# Redesigning a minibinder against a bacterial glutaredoxin domain

A leucine on one of the target's helices offered a hydrophobic foothold, with small glycines and alanines nearby and polar residues toward the rim of the site. The target was a glutaredoxin domain-containing protein from a Clostridiales bacterium, and the binder was a helical miniprotein of 91 residues.

Target sequence: MKINIEKAVDITNTCLCCNTIKEIEEKLKEYNEKNKTEYTLEIKCFLYTTNDCGICALAKNLIKSQNLKIQVIHAESDQQIEYLRENNVHSFPALEIKAGEKTEFITGSEAGAYIASNMSKFK

Starting binder: GKEKFKKLLDKFIEKIEKLGLAENESVKAALKLIRTAAKEKPDSDSAMDSLKEEIEELEEFEGKELTEEVEERIIKNVYVYAFKVQGAAQQ

In silico complex, binder last:
Amino acid sequence: MKINIEKAVDITNTCLCCNTIKEIEEKLKEYNEKNKTEYTLEIKCFLYTTNDCGICALAKNLIKSQNLKIQVIHAESDQQIEYLRENNVHSFPALEIKAGEKTEFITGSEAGAYIASNMSKFK
Amino acid sequence: GKEKFKKLLDKFIEKIEKLGLAENESVKAALKLIRTAAKEKPDSDSAMDSLKEEIEELEEFEGKELTEEVEERIIKNVYVYAFKVQGAAQQ
Repeated sequence: MKINIEKAVDITNTCLCCNTIKEIEEKLKEYNEKNKTEYTLEIKCFLYTTNDCGICALAKNLIKSQNLKIQVIHAESDQQIEYLRENNVHSFPALEIKAGEKTEFITGSEAGAYIASNMSKFK
Repeated sequence: GKEKFKKLLDKFIEKIEKLGLAENESVKAALKLIRTAAKEKPDSDSAMDSLKEEIEELEEFEGKELTEEVEERIIKNVYVYAFKVQGAAQQ
């Protein structure tokens, strides 16, 4: 039986930005073996952008030209903006790496540099 | 200061061109932003040191065949620098 582990696994103590996807998957495999479970984890990546943002434009170009698995979101609704503020995101672009309920953000030019430095993570 | 930075930037661009990436759309977009940022804040010691490091990293690829792996590493270097320079210009 396979169940989404969004709320069931201590993988949430794993730094998503600090580890490769393979490393995160290996930690999940170890958890499943020790606990006799078959949890899976879906990792999603989002880049929040806004108008008149040169860094956003550069990051979008990198994502598109390198076919990176990052969903670009133009942050315009009040709900989207409030979500970002609740997560202490105050600048664009904002890269979100999400695994179930666990999320991590990198913002500004550092978000772009992170994507460029870790392109294999997003392929 | 400003003249030394321009010379280093020209050297960086020249190495990218010699590696065969002058017409790569990803690279062209990044170089345009680097040139724009260089006009606005051209002479920080940190920006100069960063550019020297990027030039040294590109030298690793001299004489190598332009494989997908090499191209990806060069695109990484160009974009990392572009993001650093663009971030500094906006602060």

All structures and binding changes here were computed from modelled interfaces, and none was measured. Each round applied three binder mutations to the incumbent, the best design up to that point. At the start, binder helix 4 supplied most of the contacts, and helix 2 the rest.

## Round 1

The mutations were S to T at position 26, Y to F at position 79 and G to W at position 87. S26 had hydrogen-bonded to target S65, Y79 had lain against target L58 and L62 while bonding to N61, and G87 had grazed target I55 and S109.

The set was predicted to be strongly deleterious, and no reliable complex emerged. Losing the tyrosine hydroxyl or crowding in a tryptophan could each have been responsible.

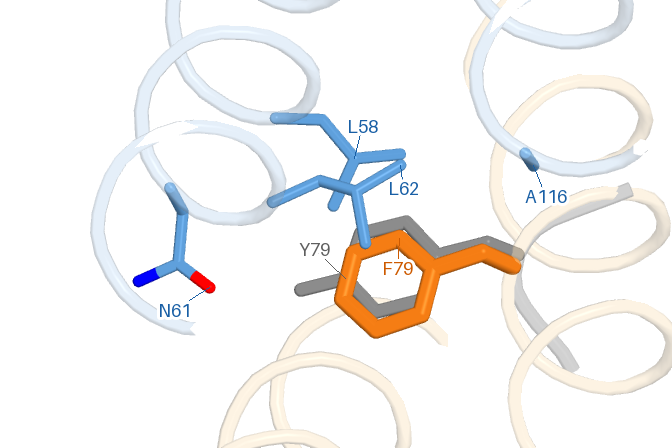
Y to F at position 79 near target L58, N61, L62 and A116, with the old side chain gray, the new one orange and target residues blue. Throughout, dashed lines are the polar contacts of just the one model drawn; the text goes by what most predictions agree on, which may be fewer bonds.

## Round 2

This round changed A to K at position 30, K to M at position 76 and V to A at position 80. On the target, A30 had brushed L58, K76 had contacted S117, and V80 had covered A116 and S117.

The predicted effect was deleterious. K30 rested on target L58 and M76 reached A116, S117 and M119, but A80 scarcely met A116. The added contacts perhaps could not replace the valine's packing.

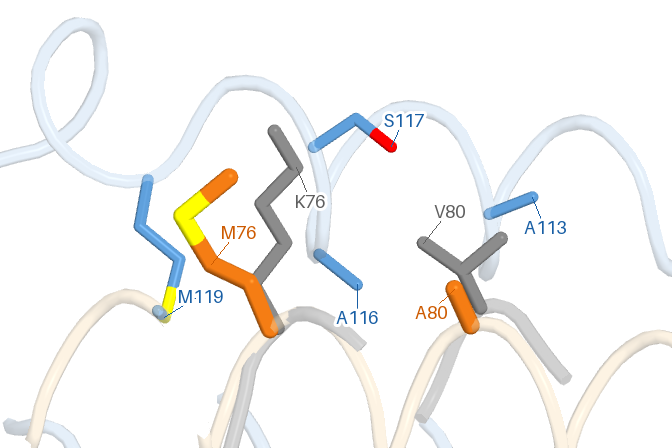
K to M at position 76 and V to A at position 80, near target A113, A116, S117 and M119.

## Round 3

Two loop mutations away from the interface, N to D at position 24 and S to K at position 44, accompanied Q to M at position 86. Q86 had leaned on target I55.

The combination was predicted to be neutral, so the incumbent stayed. M86 spread across target G54, I55 and L58, while binder S26 lost its hydrogen bond to target S65. Gain and loss may have cancelled.

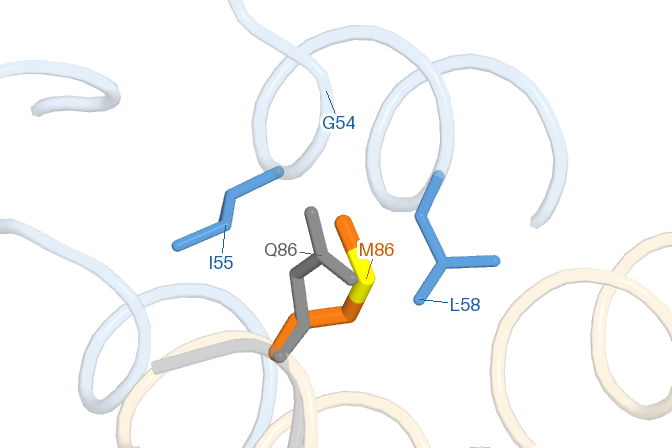
Q to M at position 86 beside target G54, I55 and L58.

## Round 4

Next came A to M at position 30, Y to F at position 79 and Q to L at position 90. A30 had skimmed target L58, Y79 had engaged L58, N61 and L62, and Q90 had touched I55.

A strongly deleterious effect was predicted, with no dependable binding pose. Both designs carrying F79 had now lost their pose, suggesting, without isolating, a role for the hydroxyl's bond to target N61.

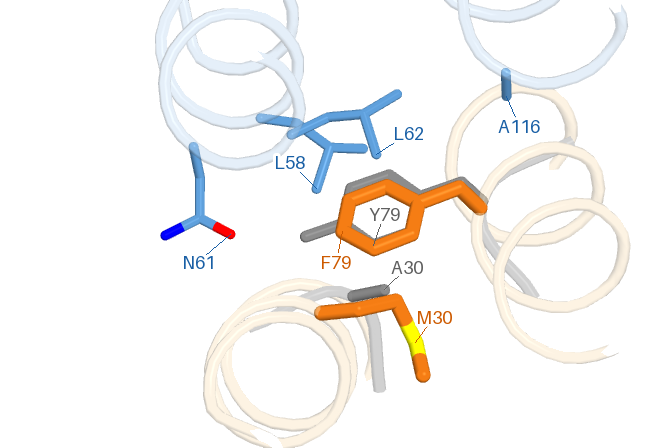
Y to F at position 79 and A to M at position 30, near target L58, N61, L62 and A116.

## Round 5

The mutations were E to D at position 25, A to S at position 29 and K to L at position 76. E25 and A29 had lightly touched target N61, A29 also L58, and K76 had met S117.

These were predicted to be strongly deleterious, and the binder could not be placed confidently. Aspartate and serine favor helices less than the residues they replaced, so helix 2 may have weakened.

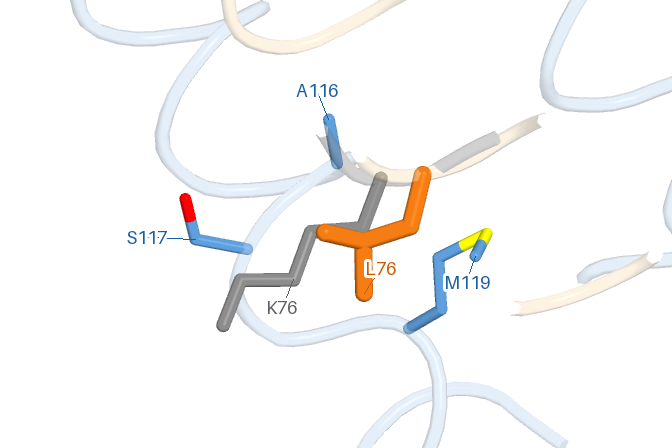
K to L at position 76 near target A116, S117 and M119.

## Round 6

S to N at position 26 joined V to G at position 80 and Q to L at position 90. The old residues had contacted target S65, the A116 and S117 pair, and I55, respectively.

Together they were predicted to be deleterious. N26 bonded to target S65 and Q66, and L90 stayed on I55, but G80 only grazed A116. As in round 2, shrinking the valine plausibly left a gap.

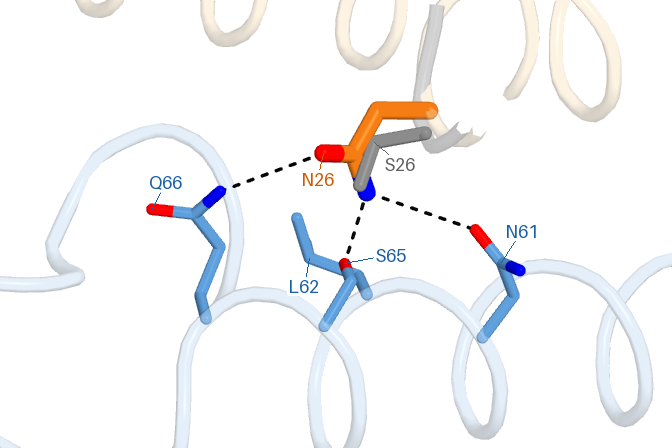
S to N at position 26 near target N61, L62, S65 and Q66.

## Round 7

Helix 4 received F to V at position 83, G to H at position 87 and Q to Y at position 90. F83 had nestled among target I55, L58, A59, G112, A113 and A116. G87 had brushed target I55 and S109, and Q90 had rested on I55.

The prediction was strongly deleterious, with no credible pose. Valine probably could not fill the ring's pocket, though the two enlarged residues might also have interfered.

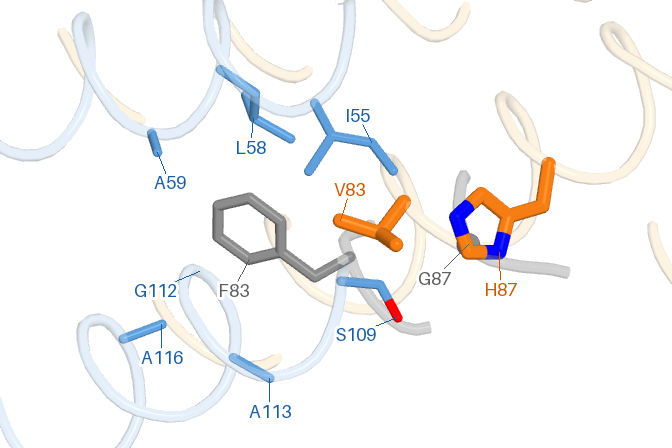
F to V at position 83 and G to H at position 87, near target I55, L58, A59, S109, G112, A113 and A116.

## Round 8

This round made E to N at position 17, L to E at position 33 and S to K at position 50. Only L33 had held a steady contact, with target L58.

The trio was predicted to be beneficial and became the incumbent. E33 still lay against target L58, presumably through its methylene groups, while N17 and K50 stayed off the interface. The contacts did not explain the gain.

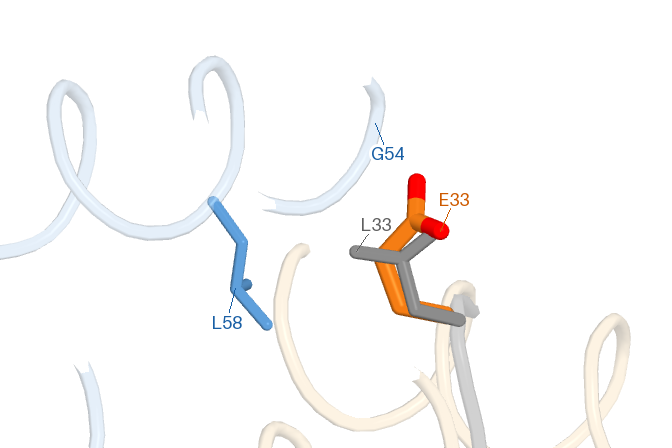
L to E at position 33 beside target G54 and L58.

## Round 9

The new incumbent received I to L at position 13, A to N at position 29 and S to R at position 46. A29 had skimmed target N61, and the others had made no lasting contact.

The outcome was predicted to be deleterious. N29 pressed against target N61, and binder S26 gained a bond to target Q66. These additions did not account for the decline, which may have arisen within the binder's fold.

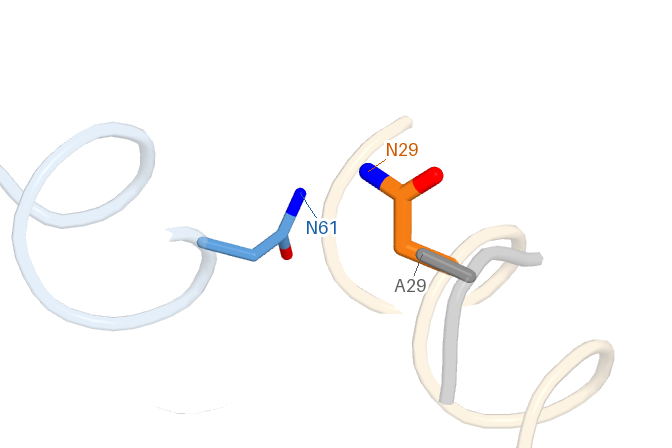
A to N at position 29 beside target N61.

## Round 10

The mutations were F to W at position 83, Q to F at position 86 and Q to M at position 90. F83 had occupied its pocket, and both glutamines had touched target I55.

The design was predicted to be strongly deleterious. W83 reached target S109 but lost I55 and A113, F86 found no steady partner, and M90 met G54 and I55. Contacts also shifted farther along helix 4, suggesting that the larger rings had displaced it.

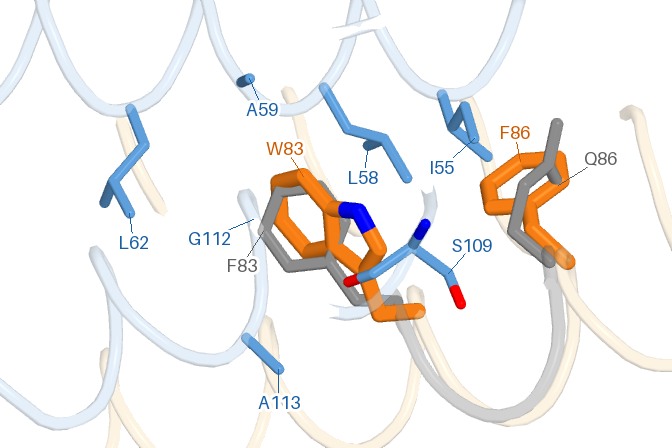
F to W at position 83 and Q to F at position 86, near target I55, L58, A59, L62, S109, G112 and A113.

## Round 11

I to L at position 16 and K to R at position 84 came with Q to M at position 86. Of the old residues, only Q86 had steadily touched the target, at I55.

This set was predicted to be strongly beneficial and replaced the incumbent. M86 covered target G54 and I55, binder Q90 left I55, and L16 and R84 made no steady contact. Flexible, nonpolar methionine plausibly suited this patch, but it had also appeared in the neutral round 3, so its companions or the changed background probably mattered.

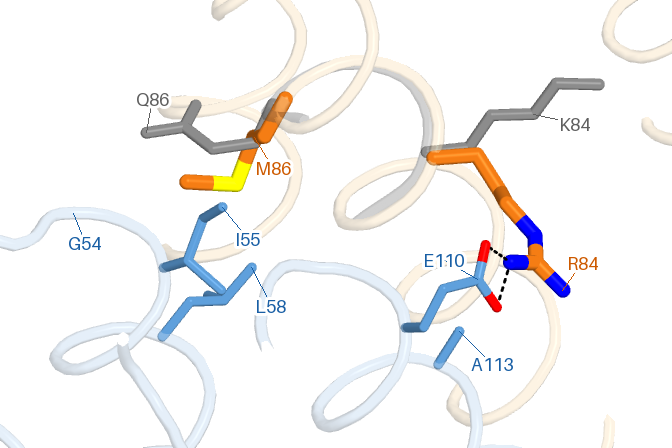
Q to M at position 86 and K to R at position 84, near target G54, I55, L58, E110 and A113.

## Round 12

The round combined I to T at position 75, K to S at position 76 and F to Y at position 83. I75 had grazed target L62 and Q66, K76 had met S117, and F83 had filled the pocket.

The predicted result was strongly deleterious. T75 kept the light contacts, S76 bonded to the backbone of target A116, and Y83 retained the ring's contacts while bonding to the backbone of A59. Burying a hydroxyl may have cost more than its bond repaid.

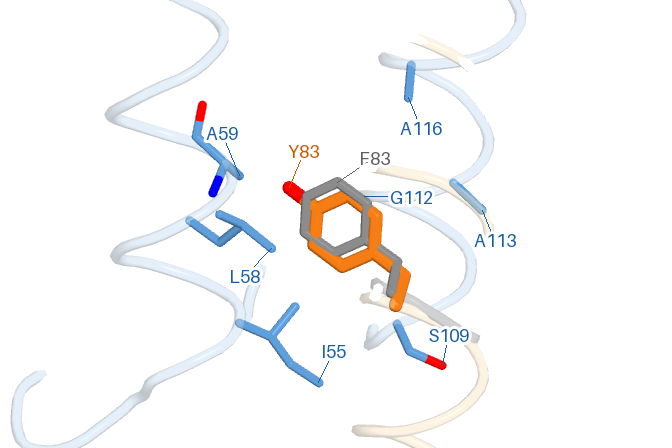
F to Y at position 83 among target I55, L58, A59, S109, G112, A113 and A116.

## Round 13

The mutations were S to N at position 26, Y to W at position 79 and F to M at position 83. S26 and Y79 had bonded to target S65 and N61, respectively, and F83 had sat in the pocket.

They were predicted to be strongly deleterious. N26 switched to target Q66, W79 touched N61 without bonding, and M83 traded I55 for L62. Binder E72 also lost its salt bridge to target K123. Replacing both aromatics may have unsettled helix 4.

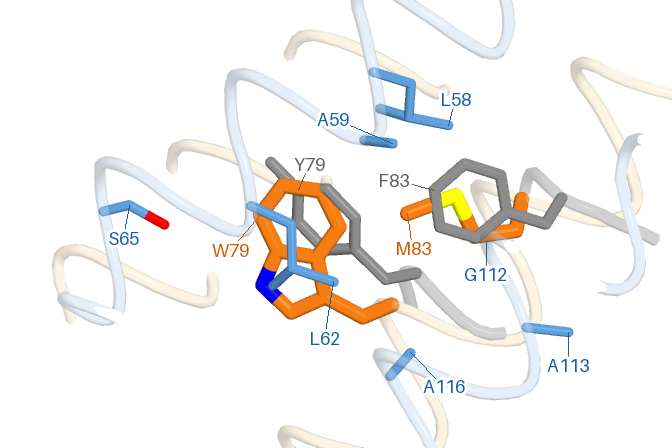
F to M at position 83 and Y to W at position 79, near target L58, A59, L62, S65, G112, A113 and A116.

## Round 14

Three aromatics entered: E to Y at position 72, K to Y at position 76 and M to F at position 86. On the target, E72 had paired with K123, K76 had touched S117, and M86 had covered G54 and I55.

Again the prediction was strongly deleterious. Y72 merely brushed target M119, Y76 lay on A116 and S117, and F86 kept only I55. The added bulk apparently did not compensate for the lost charge pair and methionine packing.

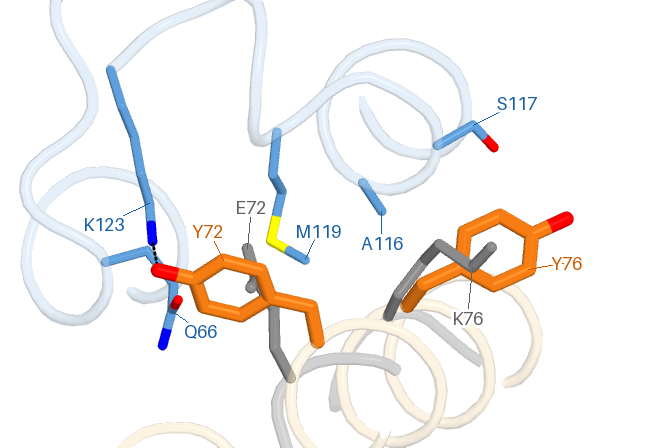
K to Y at position 76 and E to Y at position 72, near target Q66, A116, S117, M119 and K123.

## Round 15

I to S at position 75 accompanied F to I at position 83 and M to E at position 86. I75 had skimmed target L62 and Q66, while F83 and M86 had flanked I55.

The combination was predicted to be strongly deleterious and yielded no trustworthy pose. An underfilled pocket and a charge beside a nonpolar patch were both plausible causes.

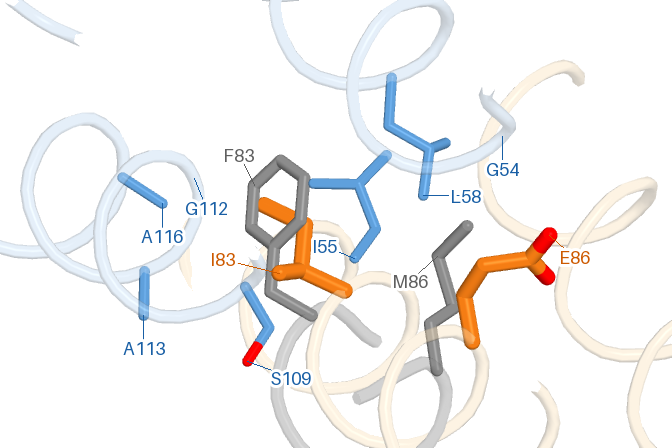
F to I at position 83 and M to E at position 86, near target G54, I55, L58, S109, G112, A113 and A116.

## Round 16

The mutations were A to D at position 30, A to V at position 82 and R to T at position 84. Both alanines had grazed target L58, and R84 had lacked a steady partner.

A strongly deleterious effect was predicted. D30 and V82 pressed on target L58, with D30 also bonding to N61, while binder E33 lost hold of L58. Crowding may have contributed, as may three residues less suited to helices.

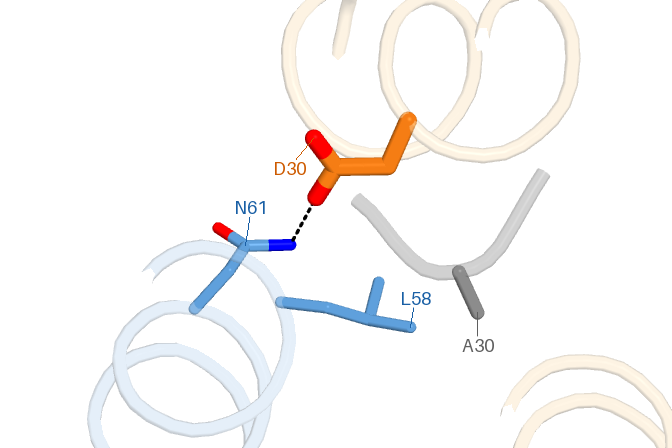
A to D at position 30 near target L58 and N61, with the old binder laid onto the new pose.

## What the target favored

The best design came from round 11. It carried L16, N17, E33, K50, R84 and M86, and was predicted to bind far better than the start, with a confidently modelled interface.

Final binder: GKEKFKKLLDKFIEKLNKLGLAENESVKAALKEIRTAAKEKPDSDSAMDKLKEEIEELEEFEGKELTEEVEERIIKNVYVYAFRVMGAAQQ

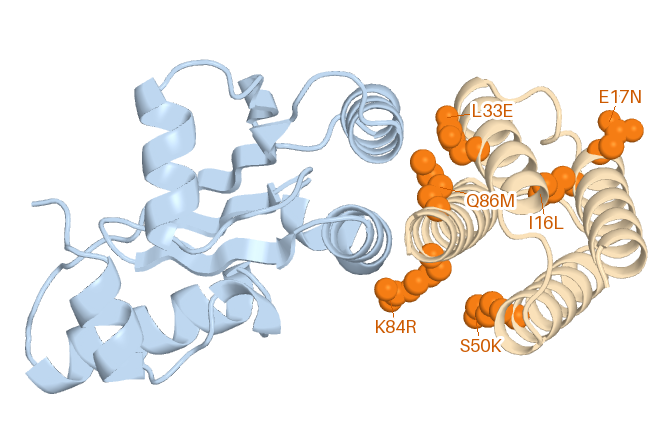
The final complex, with the target pale blue, the binder pale orange and side chains that differ from the start as orange spheres.

Because mutations came in threes, individual preferences remained inferences. The predictions favored phenylalanine at binder position 83, in the pocket lined by target I55, L58, A59, G112 and A113. They favored tyrosine at 79, covering target L58 and L62 and bonding to N61, valine at 80 against A116 and S117, and flexible methionine at 86 over G54 and I55.

Around this core, the best design kept polar binder residues: S26 bonded to target S65, E33 lay on L58, E72 paired with K123, and K76 rested on S117. The predictions argued against replacing either aromatic, shrinking position 80, putting a ring or a negative charge at 86, or enlarging 30 or 87. Extra contacts alone were an unreliable guide to predicted binding.